The target was the DUF5082 domain-containing protein of Shouchella clausii.

Target sequence: MYFWYKMVKIIAISSIHTKKTQKELKGMLQSVIQTKIRRTERQIVRLMDRLAEEKAHHIQIKESGGKVTEHGGWDIGYIEGRLFVLQDQLDDLKEIARLSET

Starting nanobody, numbered sequentially along the chain: QVQLQESGGGLVQAGGSLRLSCAAAGRTSSIYMMGWFRQAPGKEREFVGTMALISGRAYYADSVKGRFIISRDNAKNTVYLQMNSLKPEDTAVYYCAADKLNFGGSADYDYWGQGTQVTVSS

Modelled complex:
Amino acid sequence: MYFWYKMVKIIAISSIHTKKTQKELKGMLQSVIQTKIRRTERQIVRLMDRLAEEKAHHIQIKESGGKVTEHGGWDIGYIEGRLFVLQDQLDDLKEIARLSET
Amino acid sequence: QVQLQESGGGLVQAGGSLRLSCAAAGRTSSIYMMGWFRQAPGKEREFVGTMALISGRAYYADSVKGRFIISRDNAKNTVYLQMNSLKPEDTAVYYCAADKLNFGGSADYDYWGQGTQVTVSS
């Protein structure tokens, strides 16, 4: 009787500890995911500002009678490509975040 | 796709002010930039200004800096052009334009409105 009581207590204490550890790990994962989301969003904002500046500059050269060089077109395409990759990354992170809440 | 509709054009005396609106409808979630262009009779289309819709930062042609202000209302999917200290040289058809990301490497915008006439009398 005494041995059984001790064994039941040990199992109950172990079960409680395991649930707390899983909750802590889930919370840490969610925090890391949210940090990555915020970082990716900030990178997108900076590149969008850069893209707007490059497009404005490109158009201003054309209007002043200058020629838009191939390097000017490459800079716009480079920034657009980086934005595409970052948007795809952000979508993936948001899906991971959504799944981690279930 | 995306449809753009300008409004707010009209006749105004030199030194006056006017506010243009551009409402976006359709699949607007992919639009990251909206801007303003103008075309006077017998001239090529001229850049006026643009806004990066994520950050809200605006960029202007030198000819309008300090006089024109771009703003937005995200709840209405609408971008505005506040035109102050208007001059006869500002007389033109004003076009709203919107862009979505592509790999073309072009400064061109994907979507255009039909335009609104602004006439500044001396």
């Amino acid at each position: 009787m005494y041995f059984w009581y001790k064994m039941v207590k040990i199992i109950a204490i172990s079960s409680i500890h395991t649930k707390k550890t899983q909750k802590e790990l889930k919370g840490m994962l969610q925090s890391v995911i949210q940090t990555k989301i915020r970082r990716t969003e900030r990178q997108i904002v900076r590149l969008m500002d850069r893209l707007a500046e490059e497009k404005a500059h490109h158009i201003q050269i054309k209007e002043s009678g200058g020629k838009v060089t191939e390097h000017g077109g490459w800079d716009i395409g480079y920034i657009e490509g980086r934005l595409f990759v970052l948007q795809d990354q952000l979508d993936d992170l948001k899906e991971i975040a959504r799944l981690s809440e279930t | 796709q995306v449809q753009l509709q300008e409004s707010g054009g009209g006749l105004v005396q030199a030194g006056g002010s006017l506010r243009l609106s551009c409402a976006a409808a359709g699949r607007t979630s992919s639009i990251y930039m909206m801007g303003w262009f103008r075309q006077a009779p017998g001239k090529e289309r001229e850049f006026v200004g643009t806004m990066a819709l994520i950050s809200g930062r605006a960029y202007y042609a030198d000819s309008v800096k300090g006089r024109f202000i771009i703003s937005r209302d995200n709840a209405k999917n609408t971008v505005y052009l506040q035109m102050n200290s208007l001059k006869p040289e500002d007389t033109a058809v004003y076009y709203c334009a919107a862009d979505k990301l592509n790999f073309g490497g072009s400064a061109d915008y994907d979507y255009w409105g039909q335009g609104t006439q602004v006439t500044v009398s001396s």

All structures and changes in binding came from computation, not from experiment.

The first step mutated the binder's Ile54 to Val in CDR2, with Ser106 to Gly and Ala107 to Gly in CDR3, and predicted affinity stayed about level. Neither the starting design nor this trimmed variant could be placed reliably on the target, so no contacts could be compared.

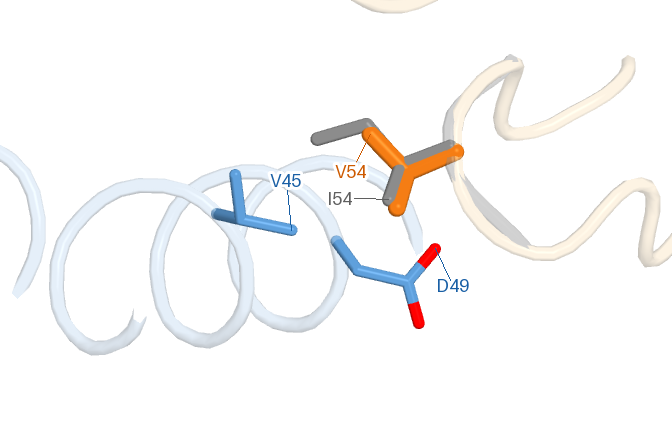
Ile54 to Val near target Val45 and Asp49, with the old binder laid onto the new pose (old side chain gray, new one orange, target residues blue). Only one of the repeated predictions is pictured each time, with dashes for its possible hydrogen bonds; the text follows the consensus of the predictions, so the two can differ.

Mutating Tyr59 to Arg in CDR2 of the starting design gave a comparable score. A flexible, positively charged side chain replaced an aromatic one, but the binder's position remained uncertain.

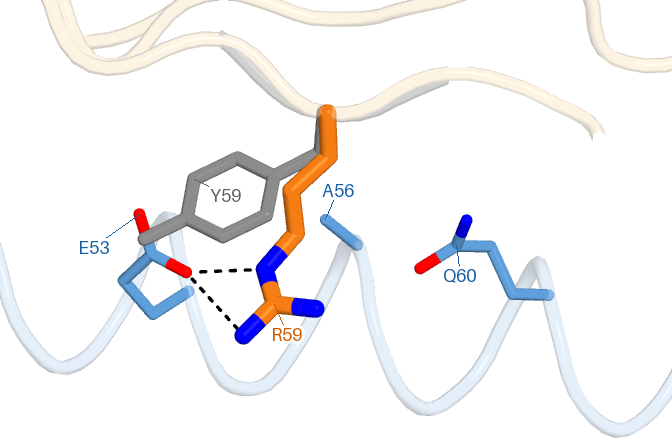
Tyr59 to Arg near target Glu53, Ala56 and Gln60, with the old binder laid onto the new pose.

With Asp108 to Thr in CDR3, predicted affinity was essentially unchanged. Removing this negative charge produced no dependable model of the complex.

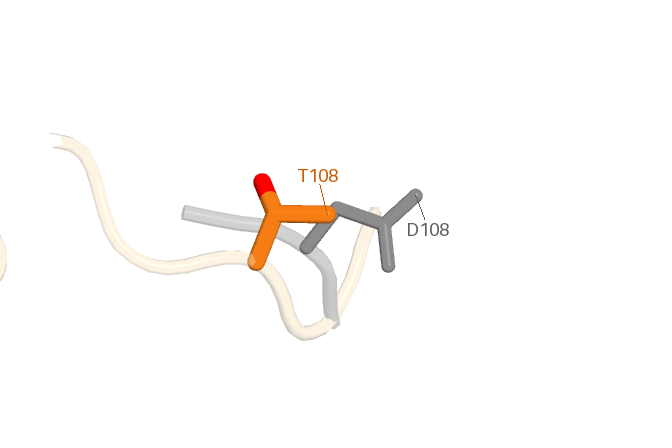
Asp108 to Thr, with no target residue close enough to draw.

The next step, Tyr59 to Lys, was also level with the start by the score. Like arginine, lysine added a positive charge to CDR2 without settling how the binder docked.

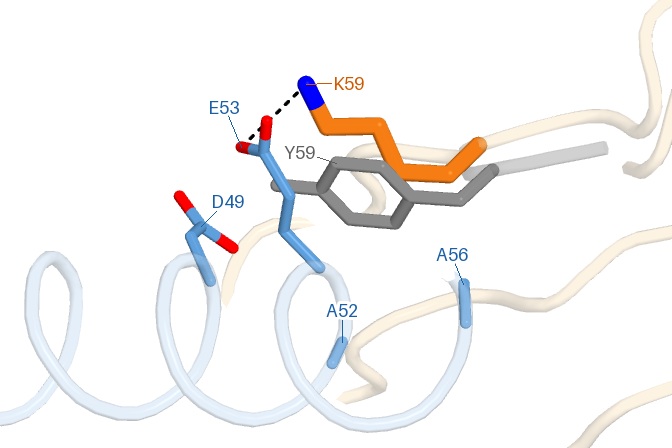
Tyr59 to Lys beside target Asp49, Ala52, Glu53 and Ala56.

Asn102 to Ser in CDR3 left predicted affinity much as it was. One small polar residue replaced another, and the pose stayed unresolved.

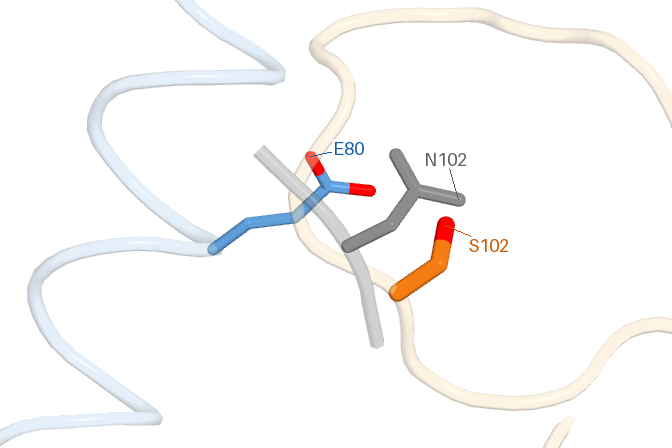
Asn102 to Ser beside target Glu80.

Mutating Asp99 to Val in CDR3 made little difference to the score. This variant could be placed, with the valine resting against target Lys55, presumably on its hydrocarbon stem. The contact brought no clear advantage, and the starting design was retained.

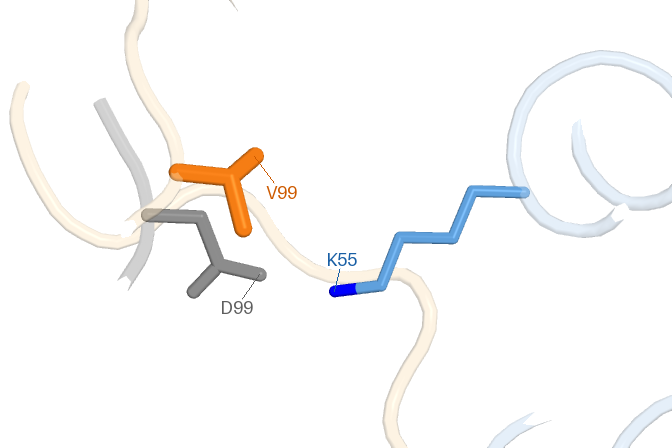
Asp99 to Val beside target Lys55.

Tyr32 to Pro in CDR1, Arg57 to Phe in CDR2 and Tyr109 to Arg in CDR3 were made together, and predicted affinity fell. Proline restricts the backbone and the other two mutations moved a positive charge between loops, but without a trustworthy pose the loss could not be traced to any of them.

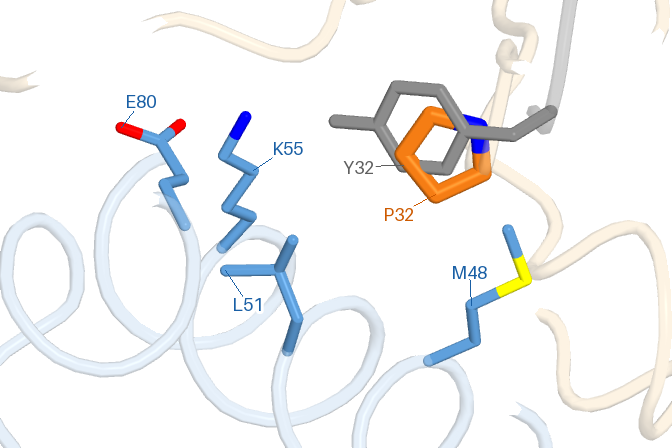
Tyr32 to Pro among target Met48, Leu51, Lys55 and Glu80.

A CDR3 variant combining Asn102 to His, Ser106 to Glu and Tyr109 to Leu scored on a par with the start. Its placement was too uncertain to assign partners to the new side chains.

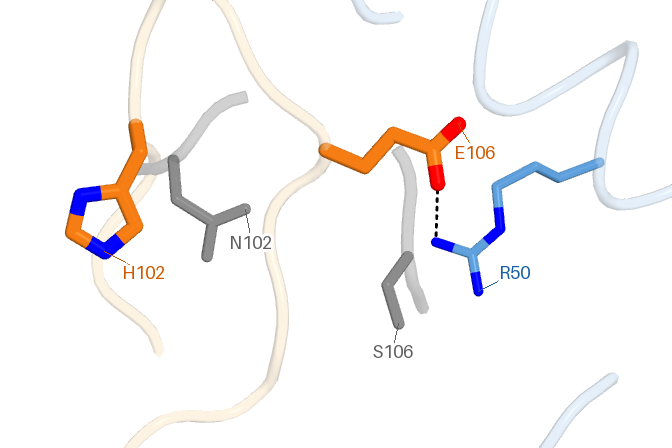
Ser106 to Glu and Asn102 to His with target Arg50, the old binder laid onto the new pose.

Ser55 to Gln in CDR2, with Asp108 to Ser and Tyr109 to Val in CDR3, hardly moved predicted affinity. No well-defined interface emerged.

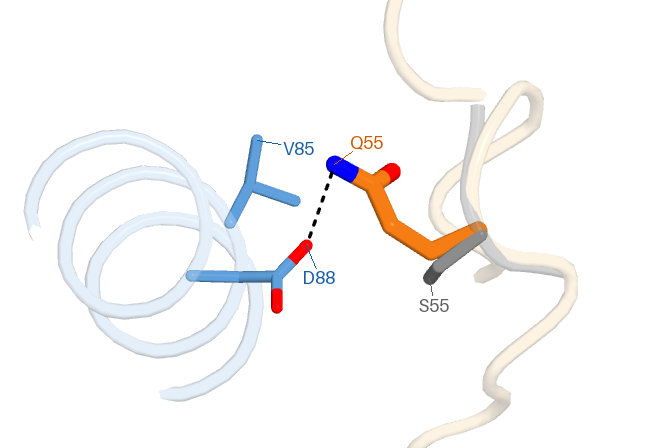
Ser55 to Gln near target Val85 and Asp88, with the old binder laid onto the new pose.

For Tyr59 to His, the score again matched that of the start. The smaller, more polar ring left the docking unsettled, and the starting design remained the best so far.

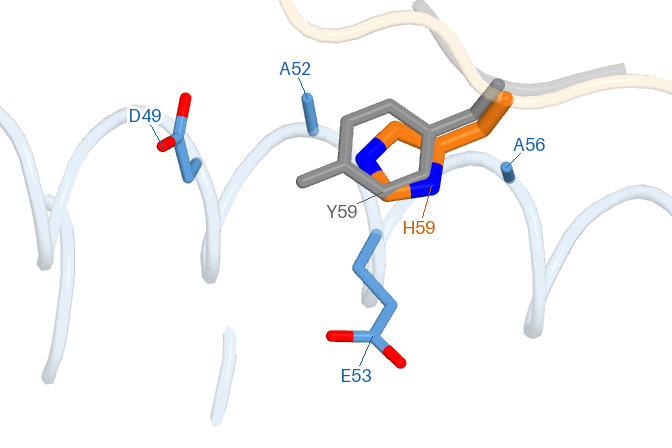
Tyr59 to His beside target Asp49, Ala52, Glu53 and Ala56.

When Met33 was mutated to Ile in CDR1, predicted affinity rose sharply. The binder now took a defined position on the target's helices, with Ile33 against target Ala52. An alanine leaves room for close nonpolar packing, and the branched isoleucine, less flexible than methionine, may have fitted there and steadied the loop. That contact alone did not obviously explain so large a gain. This variant became the best design so far.

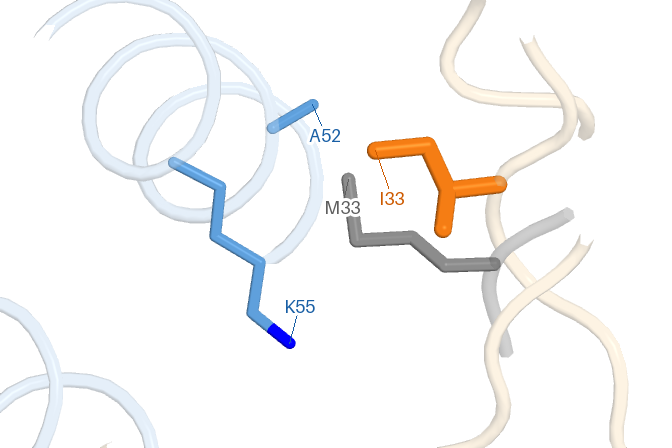
Met33 to Ile beside target Ala52 and Lys55.

On that background, Tyr32 to Trp in CDR1 was superior by the score and was carried forward. The tyrosine had packed against target Met48 and Leu51 and hydrogen-bonded to Lys55. Tryptophan gave up that bond but covered Met48, Leu51, Ala52 and Lys55, suggesting that its larger ring better suited this mostly nonpolar patch. Elsewhere, the backbone of binder Asp108 gained a hydrogen bond to target Lys55, while the binder's own Ala52 lost contact with target Asp49.

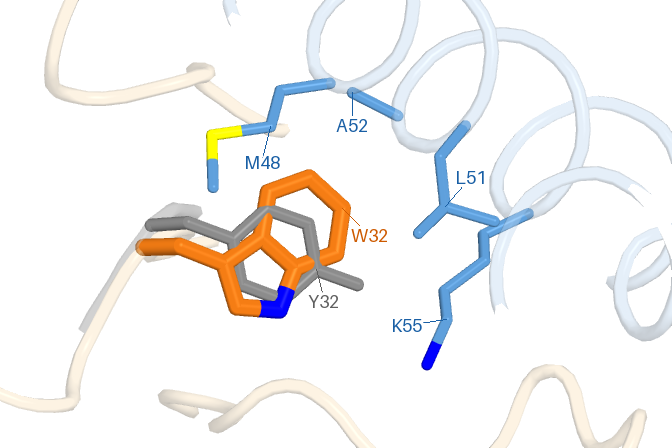
Tyr32 to Trp among target Met48, Leu51, Ala52 and Lys55.

The following step combined Tyr59 to Gln in CDR2 with Phe103 to Met and Asp110 to Ala in CDR3, and predicted affinity rose. Tyr59 had hydrogen-bonded to the backbone of target Asp49 and packed against Ala52 and Glu53, whereas glutamine lay against Glu53 and Ala56. Met103 kept the phenylalanine's contacts with target Glu80 and Gly81 but not Phe84. Position 110 had no lasting contact in either form, and framework Phe47 lost its packing on target Ile59.

These contacts did not account for the gain. Removing a negative charge may have helped against an acidic site, but no mutation was tested alone. All three were kept in the best design so far.

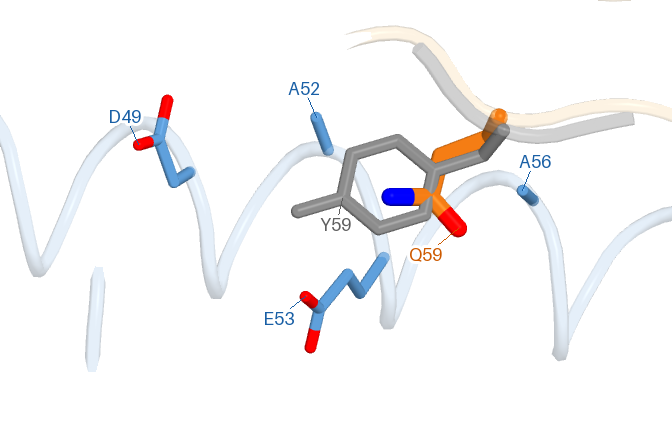
Tyr59 to Gln beside target Asp49, Ala52, Glu53 and Ala56.

Gly104 to Ser in CDR3 tied with that design by the score and was not adopted. The backbone hydrogen bond to target Glu80 persisted, and the serine hydroxyl added another to the same residue. The cost of stripping water from these polar groups may have offset the new bond.

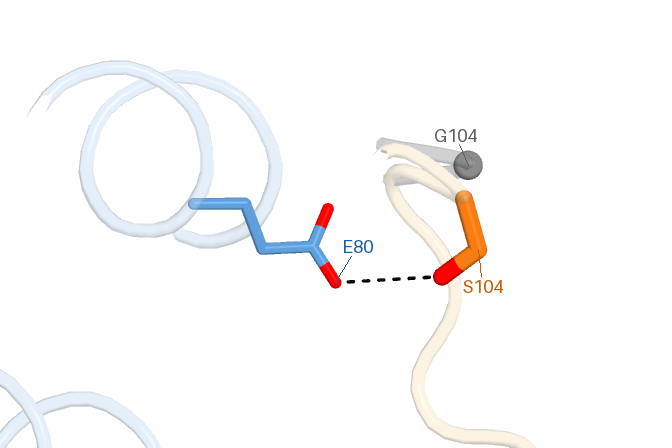
Gly104 to Ser beside target Glu80.

Ile54 to Val and Ala58 to Thr in CDR2, with Lys100 to Arg in CDR3, left predicted affinity about the same and were set aside. Either residue at 54 only grazed target Val45 and Met48, and positions 58 and 100 made no persistent contact before or after. Binder Tyr109 gained packing on target Lys55, but these modest substitutions appeared too peripheral to matter.

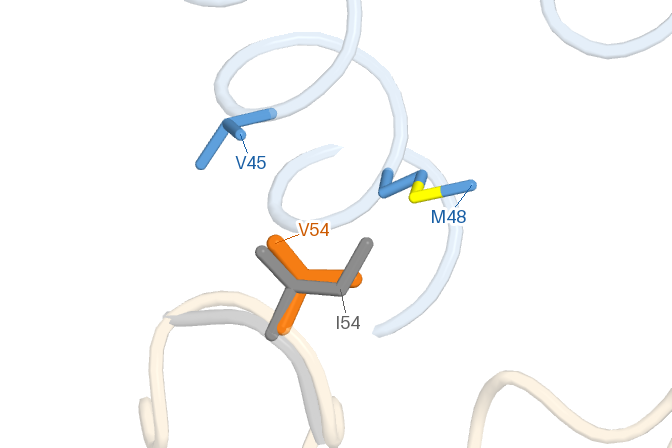
Ile54 to Val near target Val45 and Met48.

Ile54 to Val was then combined with Asp99 to Tyr and Tyr109 to Leu in CDR3, and predicted affinity fell steeply. In the best design so far, Asp99 formed a salt bridge with target Lys55 and Tyr109 packed against Ile59; the variant could no longer be positioned reliably. Val54 had just been tolerated, which pointed to the CDR3 mutations. Tyrosine at 99 removed the charge and added bulk, and leucine at 109 removed a ring, but their effects could not be separated. Since Val99 had been neutral in the starting design, the salt bridge was not shown to be essential.

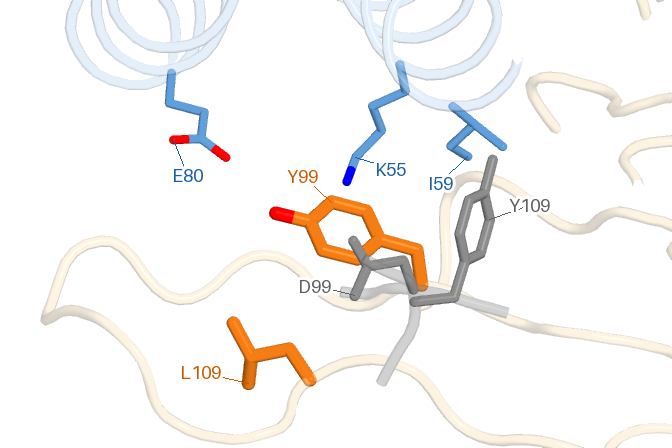
Asp99 to Tyr and Tyr109 to Leu with target Lys55, Ile59 and Glu80, the variant laid onto the earlier design's pose.

Asn102 to Lys in CDR3 scored level with the best design so far and was not kept. The asparagine had only brushed target Glu80, while the lysine put its positive charge near target Lys55. New packing of binder Ile54 on target Val45 and of Tyr109 on Lys55 may have balanced any repulsion.

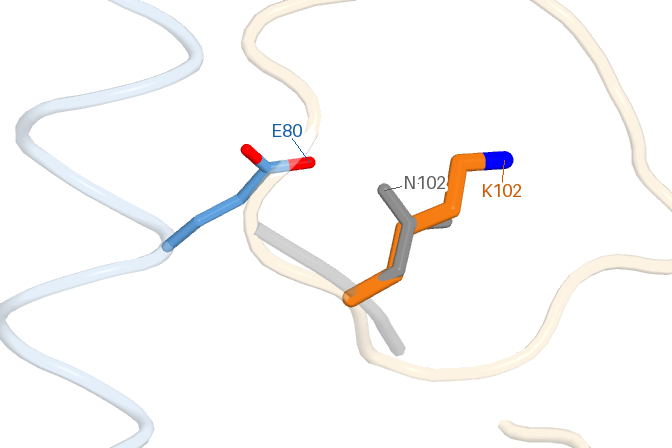
Asn102 to Lys beside target Glu80.

Reverting Trp32 to Tyr in CDR1 gave a design that was inferior by the score, so tryptophan stayed. The smaller ring still met target Met48 and Leu51 but no longer packed on Ala52 or Lys55, and the backbone hydrogen bond from binder Asp108 to Lys55 disappeared. This mirrored the earlier result and supported the inference that tryptophan's broader coverage was useful.

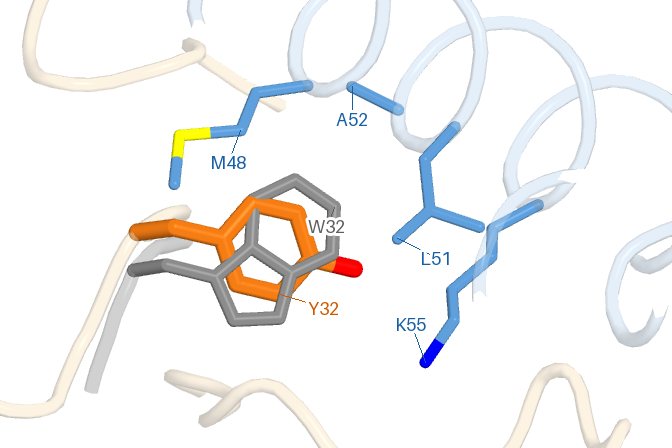
Trp32 to Tyr among target Met48, Leu51, Ala52 and Lys55.

The best design overall carried Tyr32 to Trp, Met33 to Ile, Tyr59 to Gln, Phe103 to Met and Asp110 to Ala. Its predicted affinity was far above that of the start, and its interface was modelled with moderate confidence.

Final sequence: QVQLQESGGGLVQAGGSLRLSCAAAGRTSSIWIMGWFRQAPGKEREFVGTMALISGRAQYADSVKGRFIISRDNAKNTVYLQMNSLKPEDTAVYYCAADKLNMGGSADYAYWGQGTQVTVSS

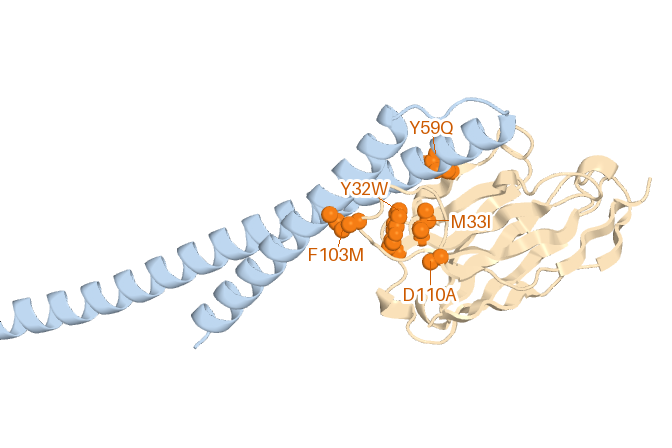
The final complex, with the target pale blue, the binder pale orange and the side chains that differ from the start as orange spheres.

Against this helical target, the predictions most clearly favored two nonpolar CDR1 residues: a branched isoleucine at 33 against target Ala52, and a large aromatic ring at 32 spanning Met48, Leu51, Ala52 and Lys55. Target Lys55 was also a polar hub, pairing with the acidic side chain of binder Asp99 and the backbones of Ser106 and Asp108.

The surrounding contacts were modelled but not individually shown to be necessary. Binder Phe37, Ala107 and Tyr109 supplied nonpolar surface for target Ile59, and Phe47 lay on Ala56 and Gln60 with a backbone bond to Glu63. In CDR2, the hydroxyl of Ser55 and the positive charge of Arg57 engaged target Asp49, while Gln59 rested on Glu53 and Ala56. In CDR3, hydrophobic Leu101 met target Leu83, Met103 covered Glu80 and Gly81, and the backbones of Gly104 and Gly105 bonded to Glu80.

The predictions argued against shrinking Trp32 to tyrosine, against pairing Tyr99 with Leu109, and against the combination of Pro32, Phe57 and Arg109. They offered no reward for an extra hydrogen bond at 104, a positive charge at 102 or modest substitutions at the edge of the interface.